# Shaping a nanobody against a cyclic nucleotide-binding domain

A helical phenylalanine near the target's C-terminus is the landmark of this site: both CDR1 and CDR3 of the starting nanobody rest against it. The target is a cyclic nucleotide-binding domain-containing protein from unclassified Elusimicrobiota. Every structure and effect on binding here is a computational prediction, not a measurement.

Target sequence: MAIKPTLKNLFFDKEFEEKVKFLQNIPIFEGLNKGALGKITGIIYSKKYAADEIIFEEGKVGKALFIVSSGEVAIHKATGENDSKILAKLGPGSFFGEMALLEELPRSATAKTTQETTLFLIYKVKFDWFMERDPRVGLKVIFNLAKVLSARLRETSEFFAKTL

Starting nanobody: QVQLVESGGGSVQPGESLRLSCQASGRDSGFNIMAWYRQAPGKQRELVARISRSGTTKYGDSAWGRFTISRDNTRNTVYLQMTSLNVEDTAVYYCNGRQPLRDMPWLIDEYWGRGTQVTVSS

This is the structural model for those sequences.
Amino acid sequence: MAIKPTLKNLFFDKEFEEKVKFLQNIPIFEGLNKGALGKITGIIYSKKYAADEIIFEEGKVGKALFIVSSGEVAIHKATGENDSKILAKLGPGSFFGEMALLEELPRSATAKTTQETTLFLIYKVKFDWFMERDPRVGLKVIFNLAKVLSARLRETSEFFAKTL
Amino acid sequence: QVQLVESGGGSVQPGESLRLSCQASGRDSGFNIMAWYRQAPGKQRELVARISRSGTTKYGDSAWGRFTISRDNTRNTVYLQMTSLNVEDTAVYYCNGRQPLRDMPWLIDEYWGRGTQVTVSS
């Protein structure tokens, strides 16, 4: 009887459902139904990182958006030779580096894990390909990204108002 | 890399004036907001004045009417003109600069100078 393929199918179905449930709660995928999210999983790469592993370095051109599936990422800004400060720590459900989907600019900070971490990645090349193949789902994702950028700009403006 | 260097501190008598300067240097040293803070012995650090890149200012209660903040964006320098100084103005004065990260603008980059001593005594 098909023992291995049956167990693999059940495992893939469960893993797929868990991934879709997780993605539903990410703001850039807000309002996407399960069918649309299923298509999005087709351009997502999953990568495991050890503790204290560099994800990307300050000054390098960004190529991907990152979503924290598990673990923790710290954003570091260089302050001197061999010195840095931590600007944020990002846990599961957070995403960062999203501007790489829109712009080809150098990273302003270094992203580094603080513990064993699993990230979901969307590369710009894959995102652009997806936008051409499924422009209806792509439009929803882009609109959601615009809303996120708007909210983040508002948070920055409010931060300056509060800390003055 | 980025450095804030204060100058112009010193000892003066009550009623006299001082002008503090802070020069920002290094890559990306054109801060959106520059500010002066001070910390007197036994007291918490407090805002003296802040100024945006466009020239919008805000003053702390202790500075209002006596101190003037200004900045020169071409030299990346912020100034604090202090007049009618009194003993309560004795403190270490710190320069501060803030700006968002370019590609993660919801994160704020912030730097402090080492401070300059102002002493007002007869």

Numbering runs sequentially along each chain, without an antibody scheme. The landmark is target F160; all replacements are in the binder.

## R98L

With R98L in CDR3, predicted binding is improved. Arginine only grazes target F160 and T163; leucine does likewise and also brushes F159. Removing a charge beside aromatic rings may be what helps. L98 is kept.

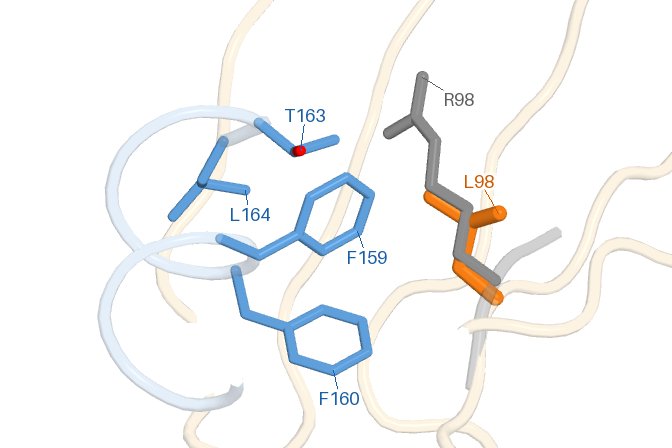
R98L near target F159, F160 and T163, with the old side chain gray, the new orange and target residues blue. Each close-up shows one of several predicted models, with close polar atoms joined by dashes; the text counts only contacts that most of the models share.

## R50Y, S52L and L98Y

Combining R50Y and S52L in CDR2 with L98Y ranks far worse than the best design so far. Y50 loses arginine's hydrogen bond to the target T163 backbone, and L52 leaves target L164. Y98 meets target F159, F160 and L164, but added contact does not rescue the set, which is discarded.

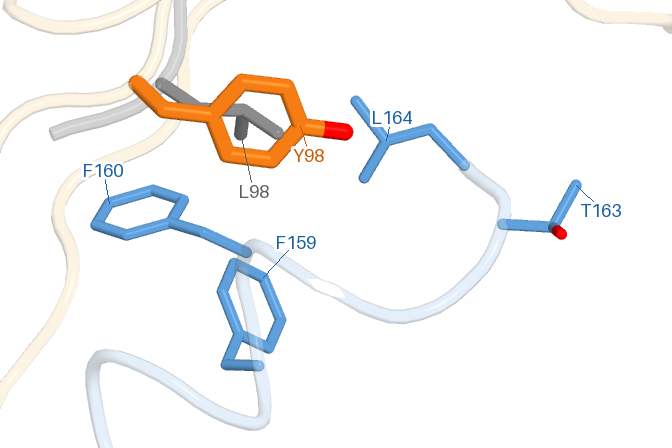
L98Y with target F159, F160, T163 and L164.

## S52D and P105F

S52D with P105F in CDR3 brings a predicted gain, and both carry forward. Position 52 stays against target L164. Phenylalanine keeps proline's backbone hydrogen bond to target T156 while reaching M99, L149, R152 and L153, plausibly filling a largely nonpolar pocket.

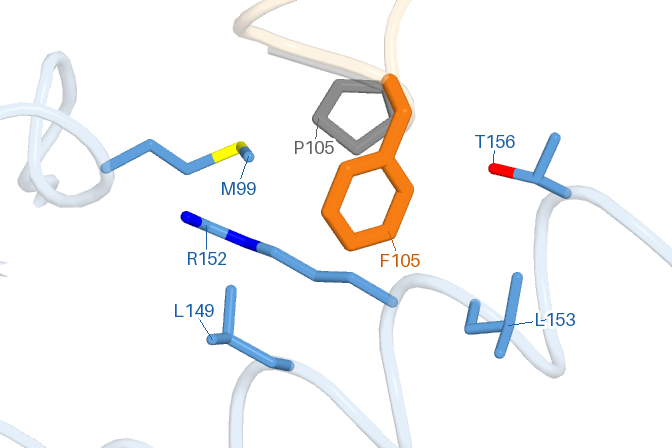
P105F with target M99, L149, R152, L153 and T156.

## F105L

F105L ranks lower, so F105 stays. Leucine retains the backbone bond to target T156 but loses the ring's pocket contacts. Hydrophobicity alone seems insufficient without the reach or shape of a ring.

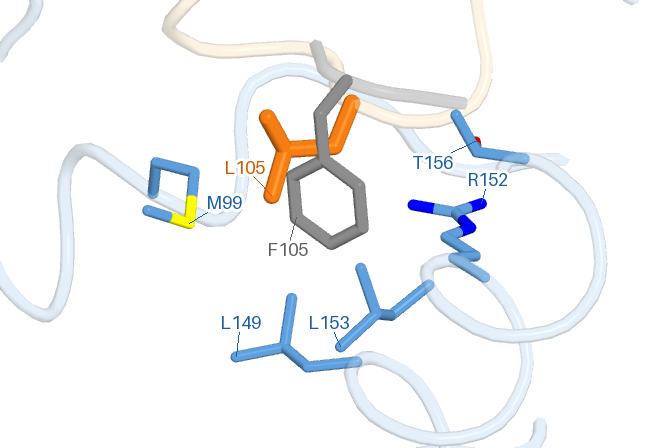
F105L with target M99, L149, R152, L153 and T156.

## I33L

Predicted binding is stronger with I33L in CDR1, which is retained. Both isomers touch target F160, T163 and L164, but binder R50 now settles against target T163 and L164, and binder L98 against target F159. Moving the branch may let these neighbors fit more closely.

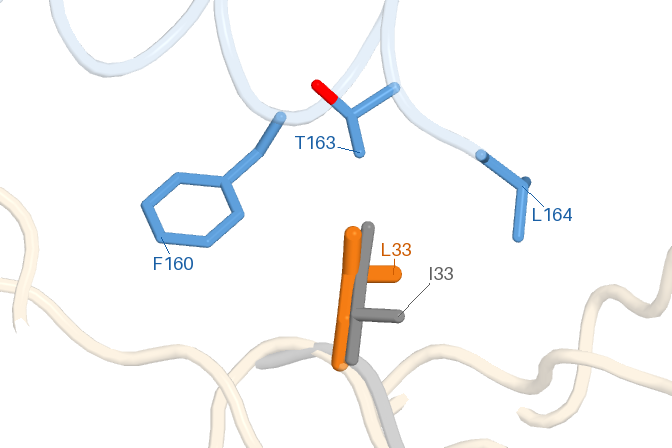
I33L beside target F160, T163 and L164.

## D52I, L98F and D103S

D52I, L98F and D103S together cause a large predicted loss. I52 and F98 add nonpolar contact with target L164 and F160, respectively. In CDR3, S103 still hydrogen-bonds to target S108 but forfeits aspartate's salt bridge to R107. That is a plausible cost, though not isolated here.

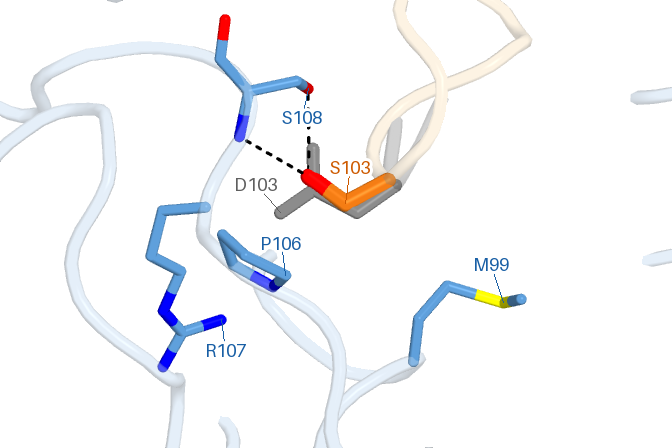
D103S beside target R107 and S108.

## D52Y, M104I and Y111I

The design carrying D52Y, M104I and Y111I ranks far lower. Y52 gains a hydrogen bond to the target F160 backbone, while binder R50 loses packing nearby. In CDR3, I104 keeps target I75 but misses F56, which flexible methionine reaches; position 111 remains peripheral. The blame cannot be apportioned.

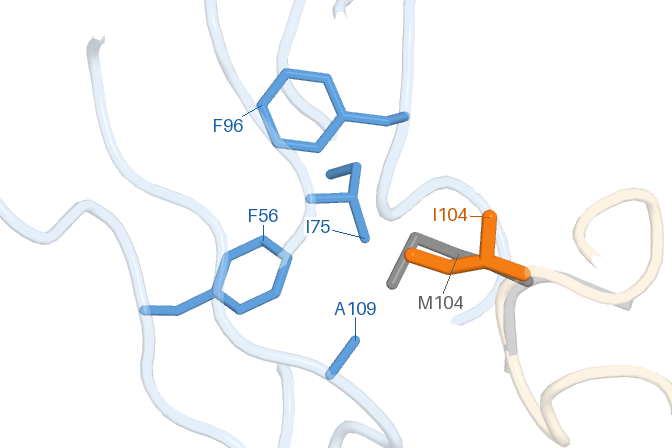
M104I with target F56, I75 and F96.

## K58L and P100D

Predicted binding is much weaker with K58L in CDR2 and P100D in CDR3. They still touch target L164 and F160, respectively, so their own contacts explain little. Aspartate may be costly because it puts a charge against a ring and removes proline's restraint on the loop.

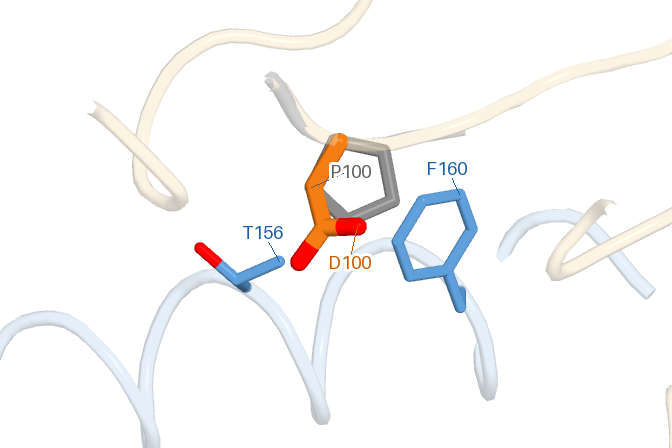
P100D near target T156 and F160.

## L33F

L33F alone ranks far worse. The ring keeps target F160 and L164 but loses T163, and binder L98 draws back from target F159. Given that leucine also outranks isoleucine, this spot appears selective for both size and shape.

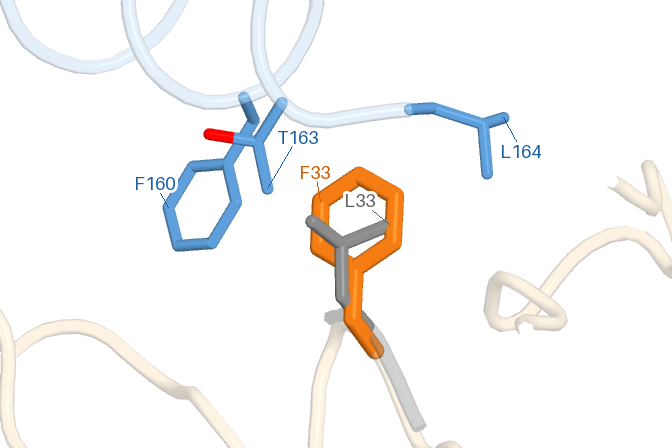
L33F beside target F160, T163 and L164.

## Q99R and F105Y

Q99R and F105Y in CDR3 leave predicted binding essentially unchanged, and neither is adopted. Position 99 skims target F160 either way. Tyrosine preserves phenylalanine's pocket contacts and adds a hydrogen bond to the target L149 backbone, with no evident benefit. The shared ring is probably what matters.

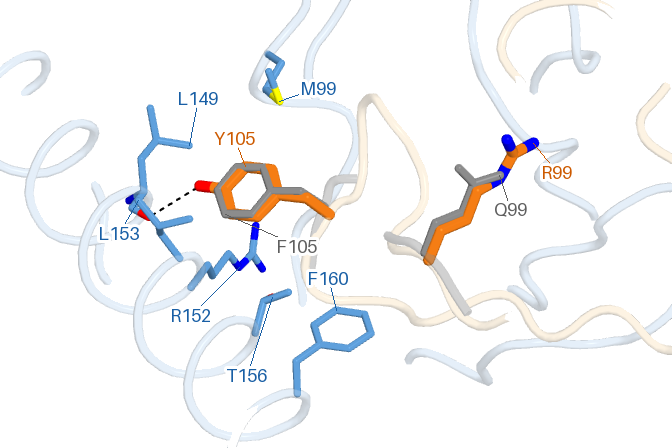
F105Y and Q99R with target L149, R152, L153 and F160.

## D103Y, W106Y and L107Y

A large predicted loss follows the CDR3 replacements D103Y, W106Y and L107Y. Y103 exchanges aspartate's polar links to target R107 and S108 for contact with L105. Y106 trades target F96 for E98 and hydrogen-bonds to R152, while Y107 adds target L87. Suspicion again falls on losing binder D103, without proof.

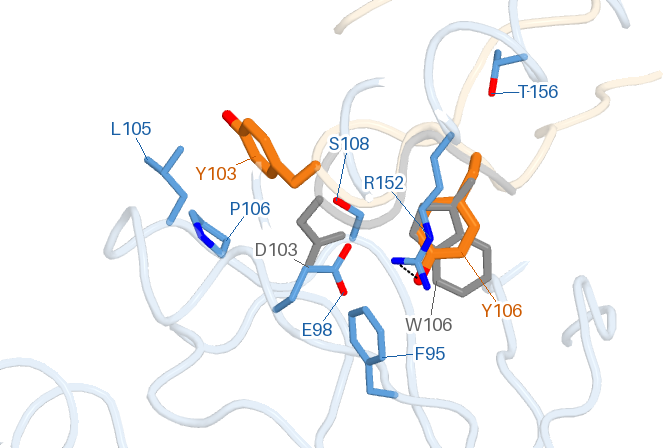
W106Y and D103Y with target E98, L105, S108 and R152.

## L98E and L101P

With L98E and L101P in CDR3, predicted binding is sharply reduced. Glutamate loosens contact with target F159 and brings charge to a nonpolar patch. Proline loses target K77 and only brushes L87 and S108, where leucine sits firmly. Either could be responsible.

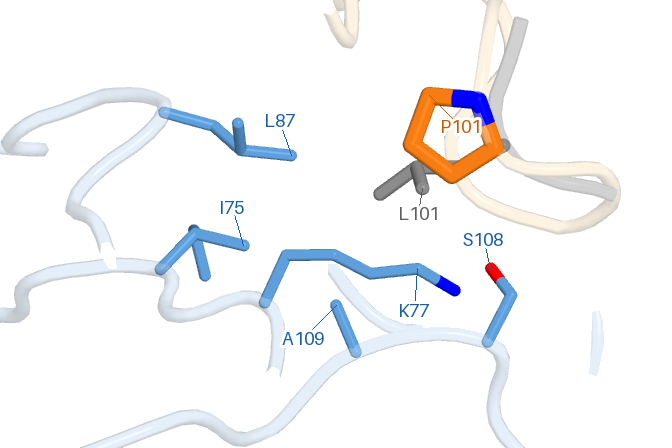
L101P near target K77, L87 and S108.

## D52S and F105P

Restoring the starting residues through D52S and F105P ranks worse than the best design so far. Position 52 grazes target L164 in both forms, whereas proline gives up target M99, L149, R152 and L153. Together with F105L, this points to the ring as the likelier contributor.

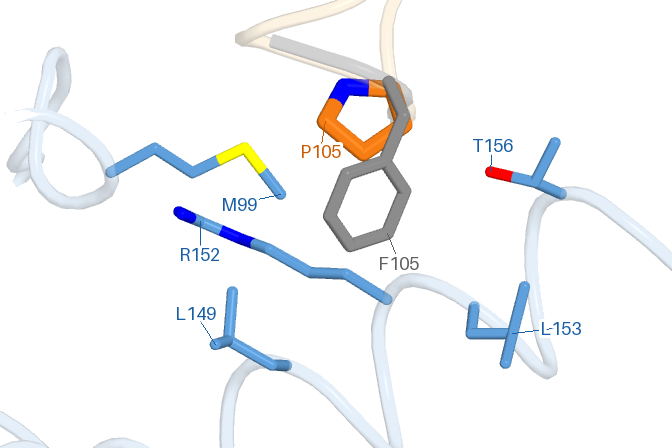
F105P with target M99, L149, R152, L153 and T156.

## I108L

I108L in CDR3 gives a predicted loss, so isoleucine stays. Both side chains lie against target F159 and F160, and the contacts do not explain the difference. The same exchange ranks higher at binder position 33: isomer preferences are local.

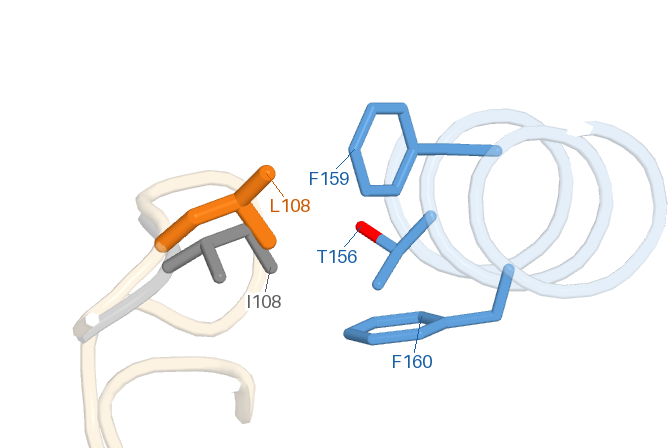
I108L beside target T156, F159 and F160.

## D52Y, D109K and Y111W

Together, D52Y, D109K and Y111W rank far lower. In CDR3, K109 loses aspartate's salt bridge to target K85 and places a positive charge near K77. Repulsion may outweigh the closer fit of W111 against target K77, T79 and K85. Y52, which presses on target L164 as binder T56 and K58 lose it, could also contribute.

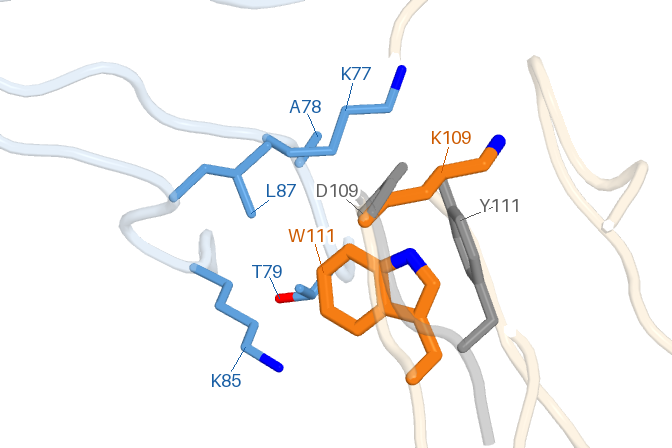
Y111W and D109K with target K77, T79 and K85.

## K58N, L101I and L107I

Predicted binding is improved by K58N, L101I and L107I, and all are kept. N58 adds a hydrogen bond to the target L164 backbone. I101 retains only target L87, while I107 adds that same strand residue to its contacts with I75 and A88. The new bond or the rearranged packing could explain the gain; no replacement is tested alone.

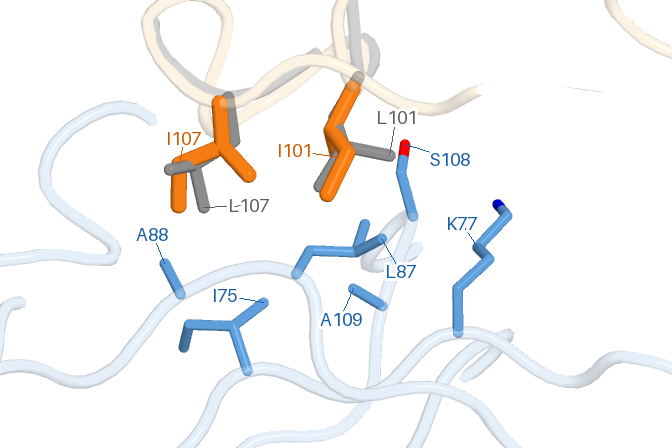
L101I and L107I with target I75, L87 and A88.

## The resulting nanobody

The best design overall carries I33L, S52D, K58N, R98L, L101I, P105F and L107I. It ranks far better than the start, and its interface is predicted with confidence.

Final sequence: QVQLVESGGGSVQPGESLRLSCQASGRDSGFNLMAWYRQAPGKQRELVARIDRSGTTNYGDSAWGRFTISRDNTRNTVYLQMTSLNVEDTAVYYCNGLQPIRDMFWIIDEYWGRGTQVTVSS

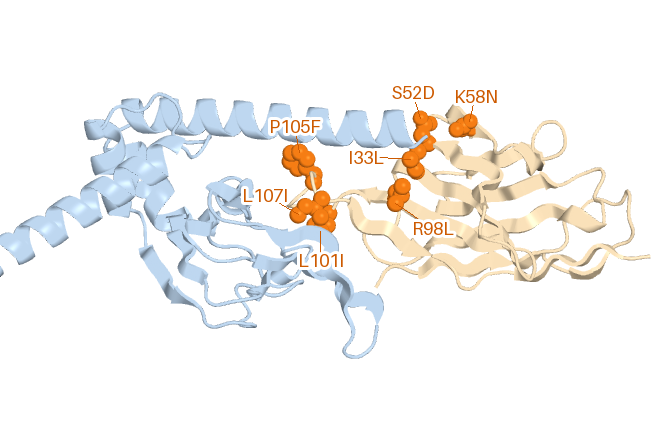
The final complex, with the target pale blue, the binder pale orange and side chains that differ from the start as orange spheres.

## What this target wants

The predictions favor an aromatic ring at binder position 105, facing target L149, R152 and L153; leucine and proline fall short. Around target F159 to L164, they favor medium-sized aliphatic side chains: leucine at binder positions 33 and 98, and isoleucine at 108. Single replacements support each of these four positions.

Evidence elsewhere comes from combinations and is less certain. The favored designs keep binder D103 against target R107 and S108, and binder D109 paired with target K85. They also retain binder P100, M104 and W106. In the best, binder I101 and I107 cover the target strand around L87, and binder N58 bonds to the target's terminal backbone.

The predictions argue against phenylalanine at binder position 33 and, more tentatively, against charge at 98 or 100, proline at 101, losing aspartate at 103, or lysine at 109. Matching shape and charge appears to count for more than adding contacts.